Biochemist: A tyrosine stands out on a loop of this site, among helices and near a short strand. The target is mitochondrial glutathione S-transferase 3 from Agaricomycetes: MPTIVVPQGFSFVLVASASTVFLNMWQHIRVNNARQAAKIDYPQMYAEKNEAASSKEAYIFNCVQRAHQNTLESLPHYLLNLFVTGLKRPYLSASLGALWLAGRIFYTIGYSSGDPKKRLTRGGYLSSAALIGLILTSTYTVYEFVVEDL

The starting minibinder is: GIPIEISDQDIEDIIEIISLYKKFYKALRESKTSPKAYELMEKLLFIGDMKSLAFIIKILKKMQ

Modelled complex:
Amino acid sequence: MPTIVVPQGFSFVLVASASTVFLNMWQHIRVNNARQAAKIDYPQMYAEKNEAASSKEAYIFNCVQRAHQNTLESLPHYLLNLFVTGLKRPYLSASLGALWLAGRIFYTIGYSSGDPKKRLTRGGYLSSAALIGLILTSTYTVYEFVVEDL
Amino acid sequence: GIPIEISDQDIEDIIEIISLYKKFYKALRESKTSPKAYELMEKLLFIGDMKSLAFIIKILKKMQ
Repeated sequence: MPTIVVPQGFSFVLVASASTVFLNMWQHIRVNNARQAAKIDYPQMYAEKNEAASSKEAYIFNCVQRAHQNTLESLPHYLLNLFVTGLKRPYLSASLGALWLAGRIFYTIGYSSGDPKKRLTRGGYLSSAALIGLILTSTYTVYEFVVEDL
Repeated sequence: GIPIEISDQDIEDIIEIISLYKKFYKALRESKTSPKAYELMEKLLFIGDMKSLAFIIKILKKMQ
């Protein structure tokens, strides 16, 4: 059986990873509530453009759904760089992971206000900065592993 | 460091999760408003995330 060796403190990286499950469930619940308010039946993913133009509830549903979809689009990139950084730098990885999660929470709340421009003013910038930090530290961690193999 | 053994079942679950994400990205490239993309989002939540959580809990127990 293959074996992976993780550092002491990697448990905090795993907590950050597990927390994304609860983030996803929370966003899914918000979508379901907005769908009911807009009276848009499953499996329609987004209100049509003319619906959103004439119904505040349909517009809000589209905003909430976009926030959920955007988080799921980013998630594999987040998890990959979180784990790789965590293999050598578990506390830095978990810290950046927590910042990304906080940013996602604020991003979701801001986007759900009905003003899509607000998604970038508080949570969006925080999440983007945390993800860039994870990508840079992950890249350096990969370099270190390559050097070790020489 | 702490050695963690990875079972055959763990590998199968990880492959399934990756496959769901690949299908999701493919569906999004074809249409971001597709009912297929939404169906795959639900599979990620109810299948992928549940398997991910079970795997994470297993690893946390091994680290204790």

Structural biologist: Every structure and binding effect here is computed, and none is measured. Replacements are always in the binder, and each variant is compared with the reference, the best design so far.

Biochemist: Classify isoleucine 11 to lysine, methionine 41 to aspartate and methionine 50 to aspartate.

Structural biologist: Predicted binding is greatly decreased. Met41 packs against target Met45, His68, Gln69 and Leu72, whereas aspartate only hydrogen-bonds to His68. Lys11 reaches target Pro2, and Asp50 has no lasting contact. Charge in a largely greasy pocket is a plausible, unisolated culprit.

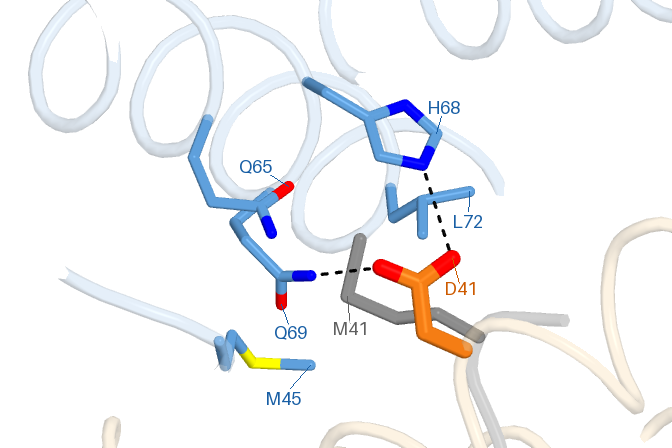
Methionine 41 to aspartate near target His68 and Leu72, with old side chains gray, new ones orange and target residues blue. Dashes in these pictures mark polar contacts in a single prediction; the discussion ignores those that don't recur across predictions.

Biochemist: Evaluate isoleucine 4 to threonine.

Structural biologist: It probably underperforms the reference badly. Ile4 pairs its backbone with the target's own Ile4 and packs against target Val6. Threonine yields no reliable pose, perhaps being too small and polar for this strand.

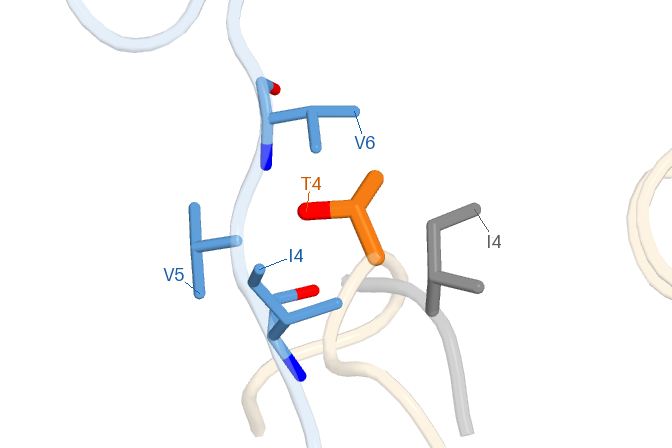
Isoleucine 4 to threonine, overlaid on the earlier pose, beside target Ile4 and Val6.

Biochemist: Would I regret ordering glutamate 42 to glutamine?

Structural biologist: Not really; predicted binding is about unchanged. Glutamate touches target His28 and hydrogen-bonds to target Tyr42, the loop tyrosine. Glutamine merely grazes both, apparently at little cost here.

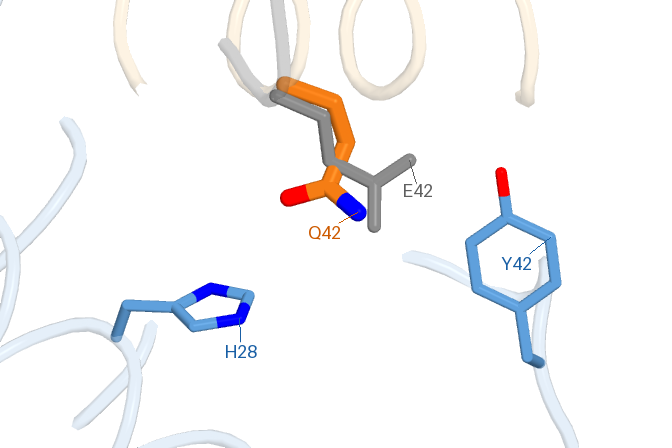
Glutamate 42 to glutamine beside target His28 and Tyr42.

Biochemist: How do you classify serine 7 to threonine, leucine 28 to phenylalanine and glutamate 42 to alanine?

Structural biologist: Predicted binding is increased, making this the reference. Leu28 touches target Gln69, while the broader phenylalanine also covers Leu72 and Glu73. Thr7 skims target Met1, and Ala42 loses contact. Binder Tyr38 gains hydrogen bonds to target Arg35 and Gln65, and binder Tyr25 moves its bond from the backbone of target Glu73 to Leu72. The ring may help, but credit can't be separated.

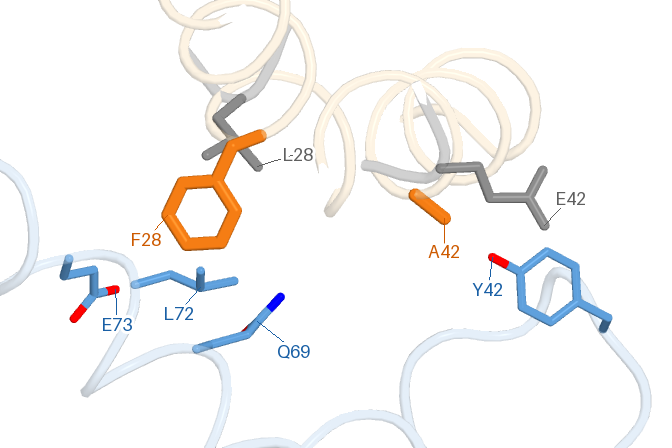
Leucine 28 to phenylalanine and glutamate 42 to alanine, old binder overlaid on the new pose, near target Tyr42, Gln69, Leu72 and Glu73.

Biochemist: How does alanine 42 to glutamate compare?

Structural biologist: It probably outperforms the reference, and takes its place. Glutamate restores the packing and hydrogen bond with target Tyr42 that alanine cannot supply, which likely explains the gain.

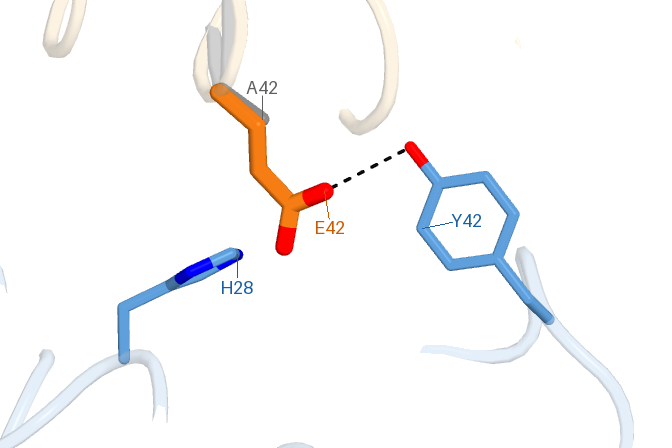
Alanine 42 to glutamate beside target His28 and Tyr42.

Biochemist: Any regrets with glutamate 5 to methionine, serine 31 to arginine and leucine 53 to alanine?

Structural biologist: Not really; expected binding is similar. Arg31 adds a hydrogen bond to target Gln69 and a salt bridge to Glu73, but Ala53 relinquishes target Phe22, and Met5 simply keeps target Met1. Gains and losses may cancel.

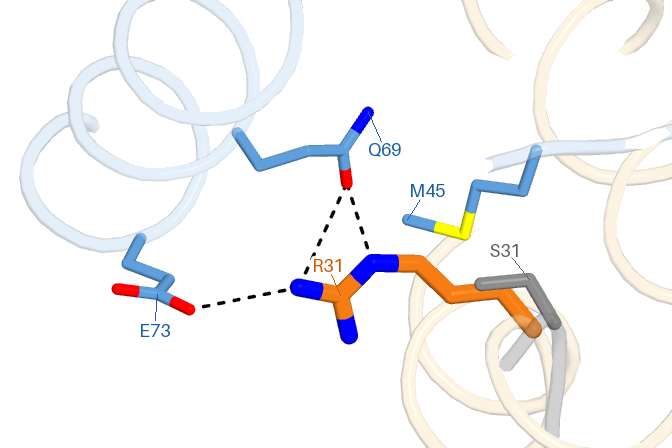
Serine 31 to arginine near target Met45, Gln69 and Glu73.

Biochemist: Classify glycine 1 to isoleucine, isoleucine 6 to leucine and tyrosine 25 to threonine.

Structural biologist: Essentially unchanged, by prediction. Ile1 gains packing on target Val5, while Leu6 loses packing but keeps its backbone bond to target Pro2. Thr25 gives up the tyrosine's contacts with target Leu72 and Pro76, surprisingly without net cost.

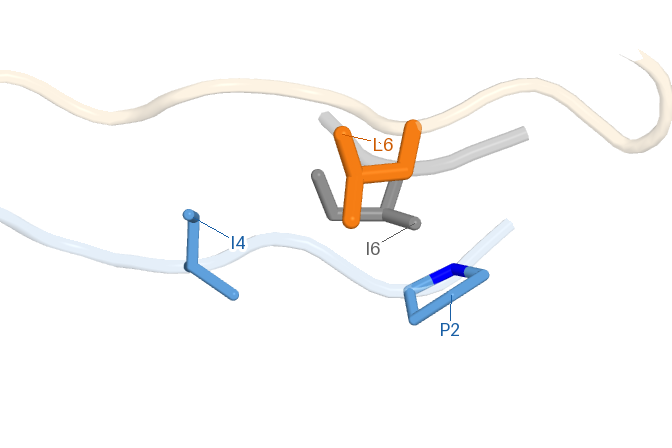
Isoleucine 6 to leucine beside target Pro2 and Ile4.

Biochemist: Evaluate glutamate 42 to glutamine in the current reference.

Structural biologist: It probably falls far short. Glutamine loses target Tyr42 and only brushes His28. A carboxylate accepts hydrogen bonds more strongly than an amide, but the starting design tolerates this replacement, so its cost seems to depend on context.

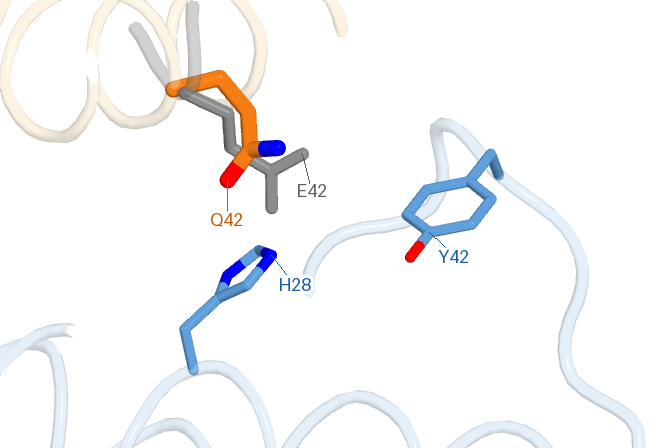
Glutamate 42 to glutamine near target His28 and Tyr42.

Biochemist: Would I regret tyrosine 25 to serine?

Structural biologist: Probably; predicted binding gets much worse. The bond to target Leu72 and packing on Pro76 vanish. Yet the threonine variant loses them too, so contacts alone don't explain this; its accompanying replacements might compensate.

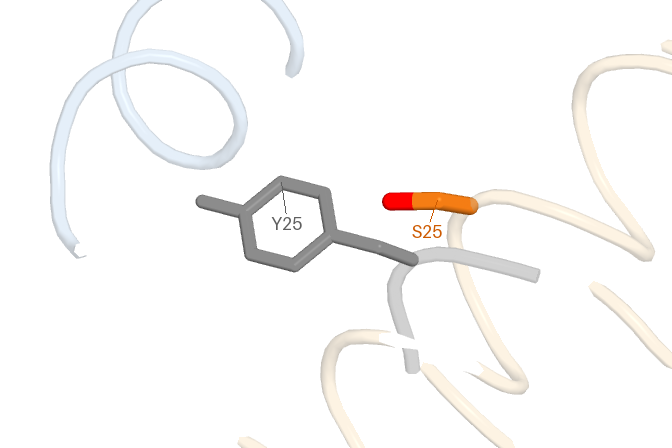
Tyrosine 25 to serine, old binder overlaid on the new pose, with no target residue close enough to draw.

Biochemist: Classify isoleucine 2 to leucine, tyrosine 25 to methionine and tyrosine 38 to phenylalanine.

Structural biologist: Predicted binding is sharply decreased, with no trustworthy pose. In the reference, Ile2 pairs with target Val6 and both tyrosines make hydrogen bonds. Which replacement matters is unresolved.

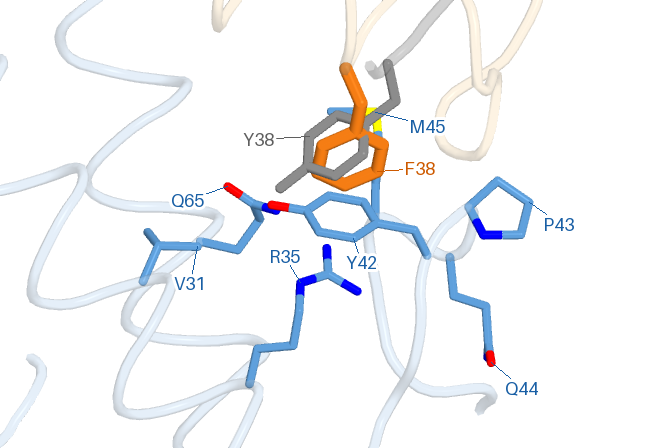
Tyrosine 38 to phenylalanine near target Arg35, Tyr42 and Gln65.

Biochemist: How does methionine 63 to tryptophan compare?

Structural biologist: It probably does far worse than the reference. Flexible methionine fits against target Phe10 and Ser11. Tryptophan leaves the pose uncertain, perhaps because its rigid rings won't fit.

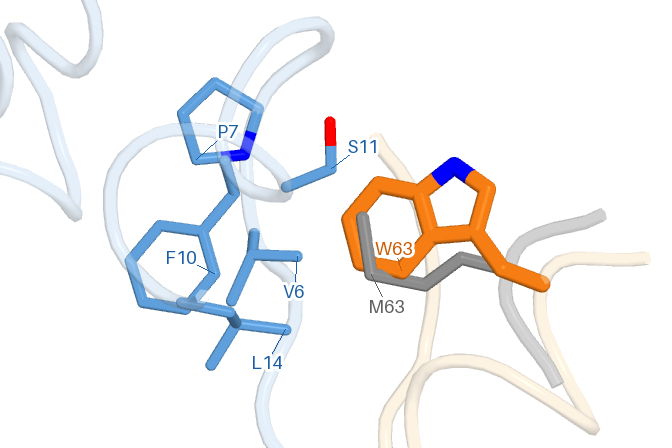
Methionine 63 to tryptophan near target Phe10, Ser11 and Leu14.

Biochemist: Would I regret isoleucine 4 to tryptophan, isoleucine 6 to leucine and phenylalanine 24 to methionine?

Structural biologist: Not really; modelled binding holds steady. Trp4 and Leu6 preserve the backbone pairing and pack against target Ile4, while Met24 loses target Leu72. Position 4 seems to accept hydrophobic bulk better than threonine.

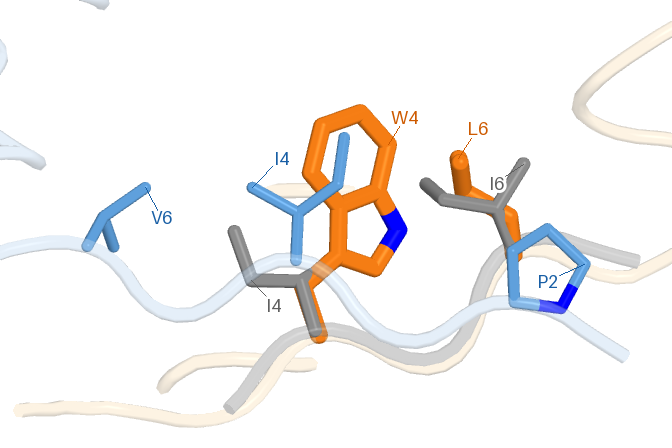
Isoleucine 4 to tryptophan and isoleucine 6 to leucine beside target Pro2, Ile4 and Val6.

Biochemist: Classify proline 3 to glutamate, proline 35 to lysine and leucine 60 to isoleucine.

Structural biologist: Predicted binding is decreased. Position 3 remains peripheral, and Lys35 retains target Pro43. Ile60 keeps target Leu14 but loses Ser11, so its earlier branching may fit less well, though the prolines could also matter.

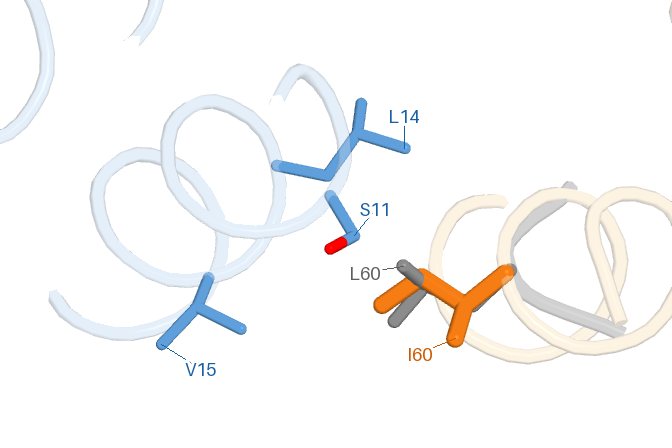
Leucine 60 to isoleucine near target Ser11 and Leu14.

Biochemist: Evaluate glutamate 5 to arginine, serine 31 to glycine and tyrosine 38 to phenylalanine.

Structural biologist: It probably matches the reference. Arg5 and Gly31 make only faint contact. Phe38 forfeits both hydrogen bonds but still packs against target Tyr42, Pro43 and Met45, suggesting the ring matters more than the hydroxyl.

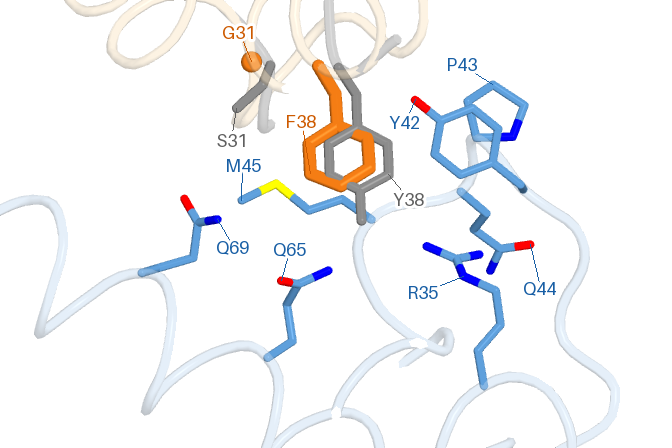
Tyrosine 38 to phenylalanine and serine 31 to glycine near target Arg35, Tyr42, Pro43 and Met45.

Biochemist: Would I regret glutamate 39 to aspartate, glutamate 42 to glutamine and isoleucine 56 to leucine?

Structural biologist: Probably; expected binding drops steeply. Shorter Asp39 loses target Tyr42 and Pro43, Gln42 trades target Tyr42 for His28, and Leu56 loses target Leu14. The glutamine alone could account for this.

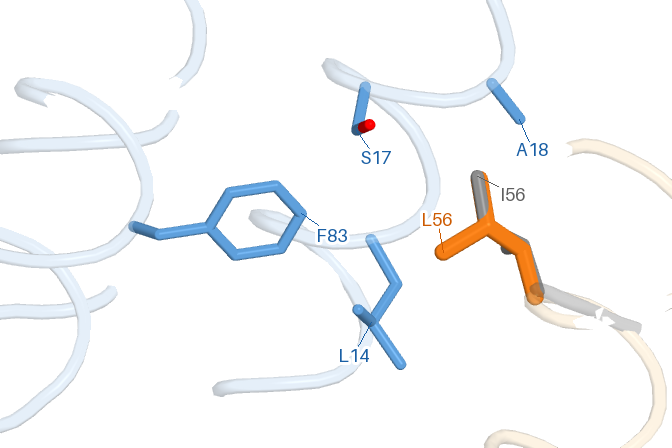
Isoleucine 56 to leucine near target Leu14, Ser17 and Ala18.

Biochemist: Classify aspartate 8 to methionine, phenylalanine 24 to asparagine and tyrosine 25 to tryptophan.

Structural biologist: Predicted binding is roughly unchanged. Met8 makes no stable contact, and Asn24 loses target Leu72. Trp25 drops the hydrogen bond but still covers target Pro76, which may suffice.

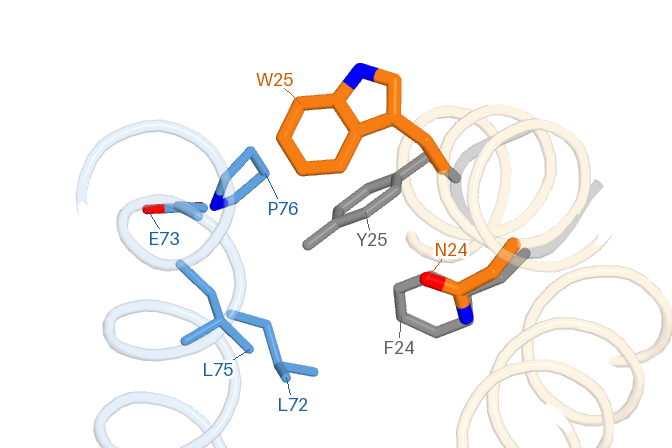
Tyrosine 25 to tryptophan and phenylalanine 24 to asparagine near target Leu72 and Pro76.

Biochemist: How does leucine 53 to phenylalanine compare?

Structural biologist: It probably ties with the reference. The ring keeps target Phe22 and exchanges Val21 for Ala18, apparently an even hydrophobic trade.

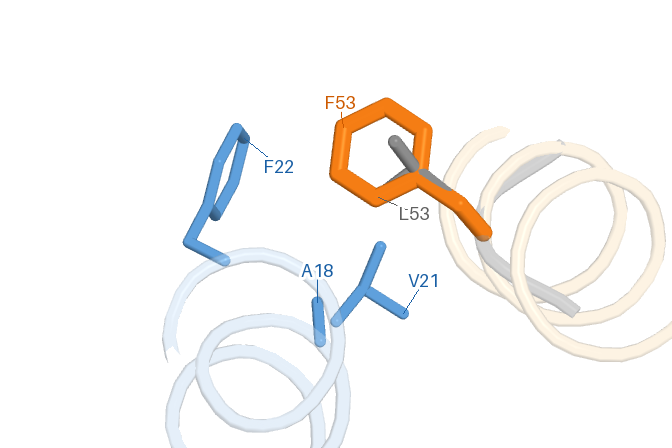
Leucine 53 to phenylalanine near target Ala18, Val21 and Phe22.

Biochemist: Any regrets with proline 3 to glutamate, glutamate 39 to alanine and methionine 41 to glutamine?

Structural biologist: Not really; predicted binding stays level. Glu3 remains peripheral, and Ala39 keeps target Tyr42 while losing Pro43. In this reference Met41 only grazes target Gln69, as does glutamine, so little seems at stake.

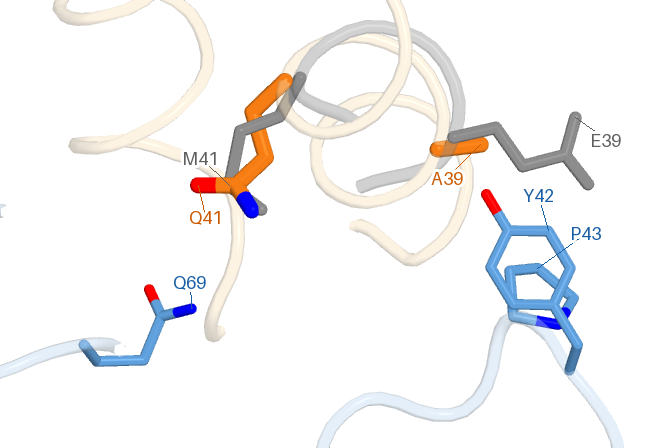
Glutamate 39 to alanine and methionine 41 to glutamine near target Tyr42, Pro43 and Gln69.

Biochemist: Which design is best overall?

Structural biologist: The one carrying serine 7 to threonine and leucine 28 to phenylalanine, with Glu42 restored. Its modelled interface is confident, and its predicted binding far exceeds the start's: GIPIEITDQDIEDIIEIISLYKKFYKAFRESKTSPKAYELMEKLLFIGDMKSLAFIIKILKKMQ

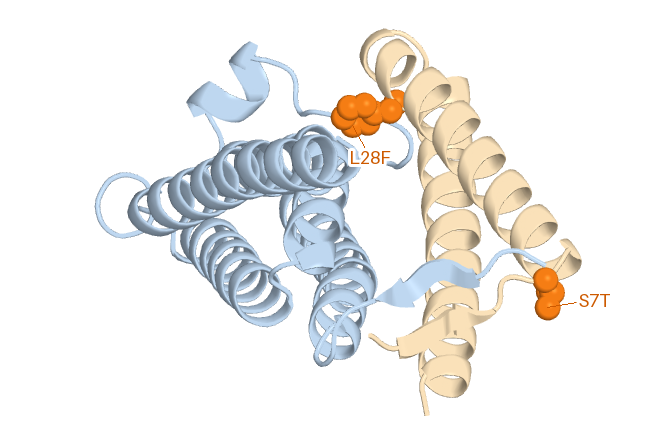
The final complex, target pale blue and binder pale orange, with side chains differing from the start as orange spheres.

Biochemist: What does this target want from a binder?

Structural biologist: The predictions favor a strand paired with the target's N-terminus, with a sizeable hydrophobe at binder position 4. Along the target helix from Phe10 to Phe22, they retain binder Ile56, Leu60 and Met63, with latitude at 53. At the target's Tyr42 loop, they favor glutamate at binder position 42 and an aromatic at 38. Around target Leu72 and Pro76, they favor phenylalanine at 28, though it is never tested alone, and an aromatic at 25 is the safer choice.

They argue against threonine at 4, serine at 25, tryptophan at 63 and, once Thr7 and Phe28 are present, glutamine or alanine at 42. Aspartate at 41 is suspect, but is only seen with other replacements.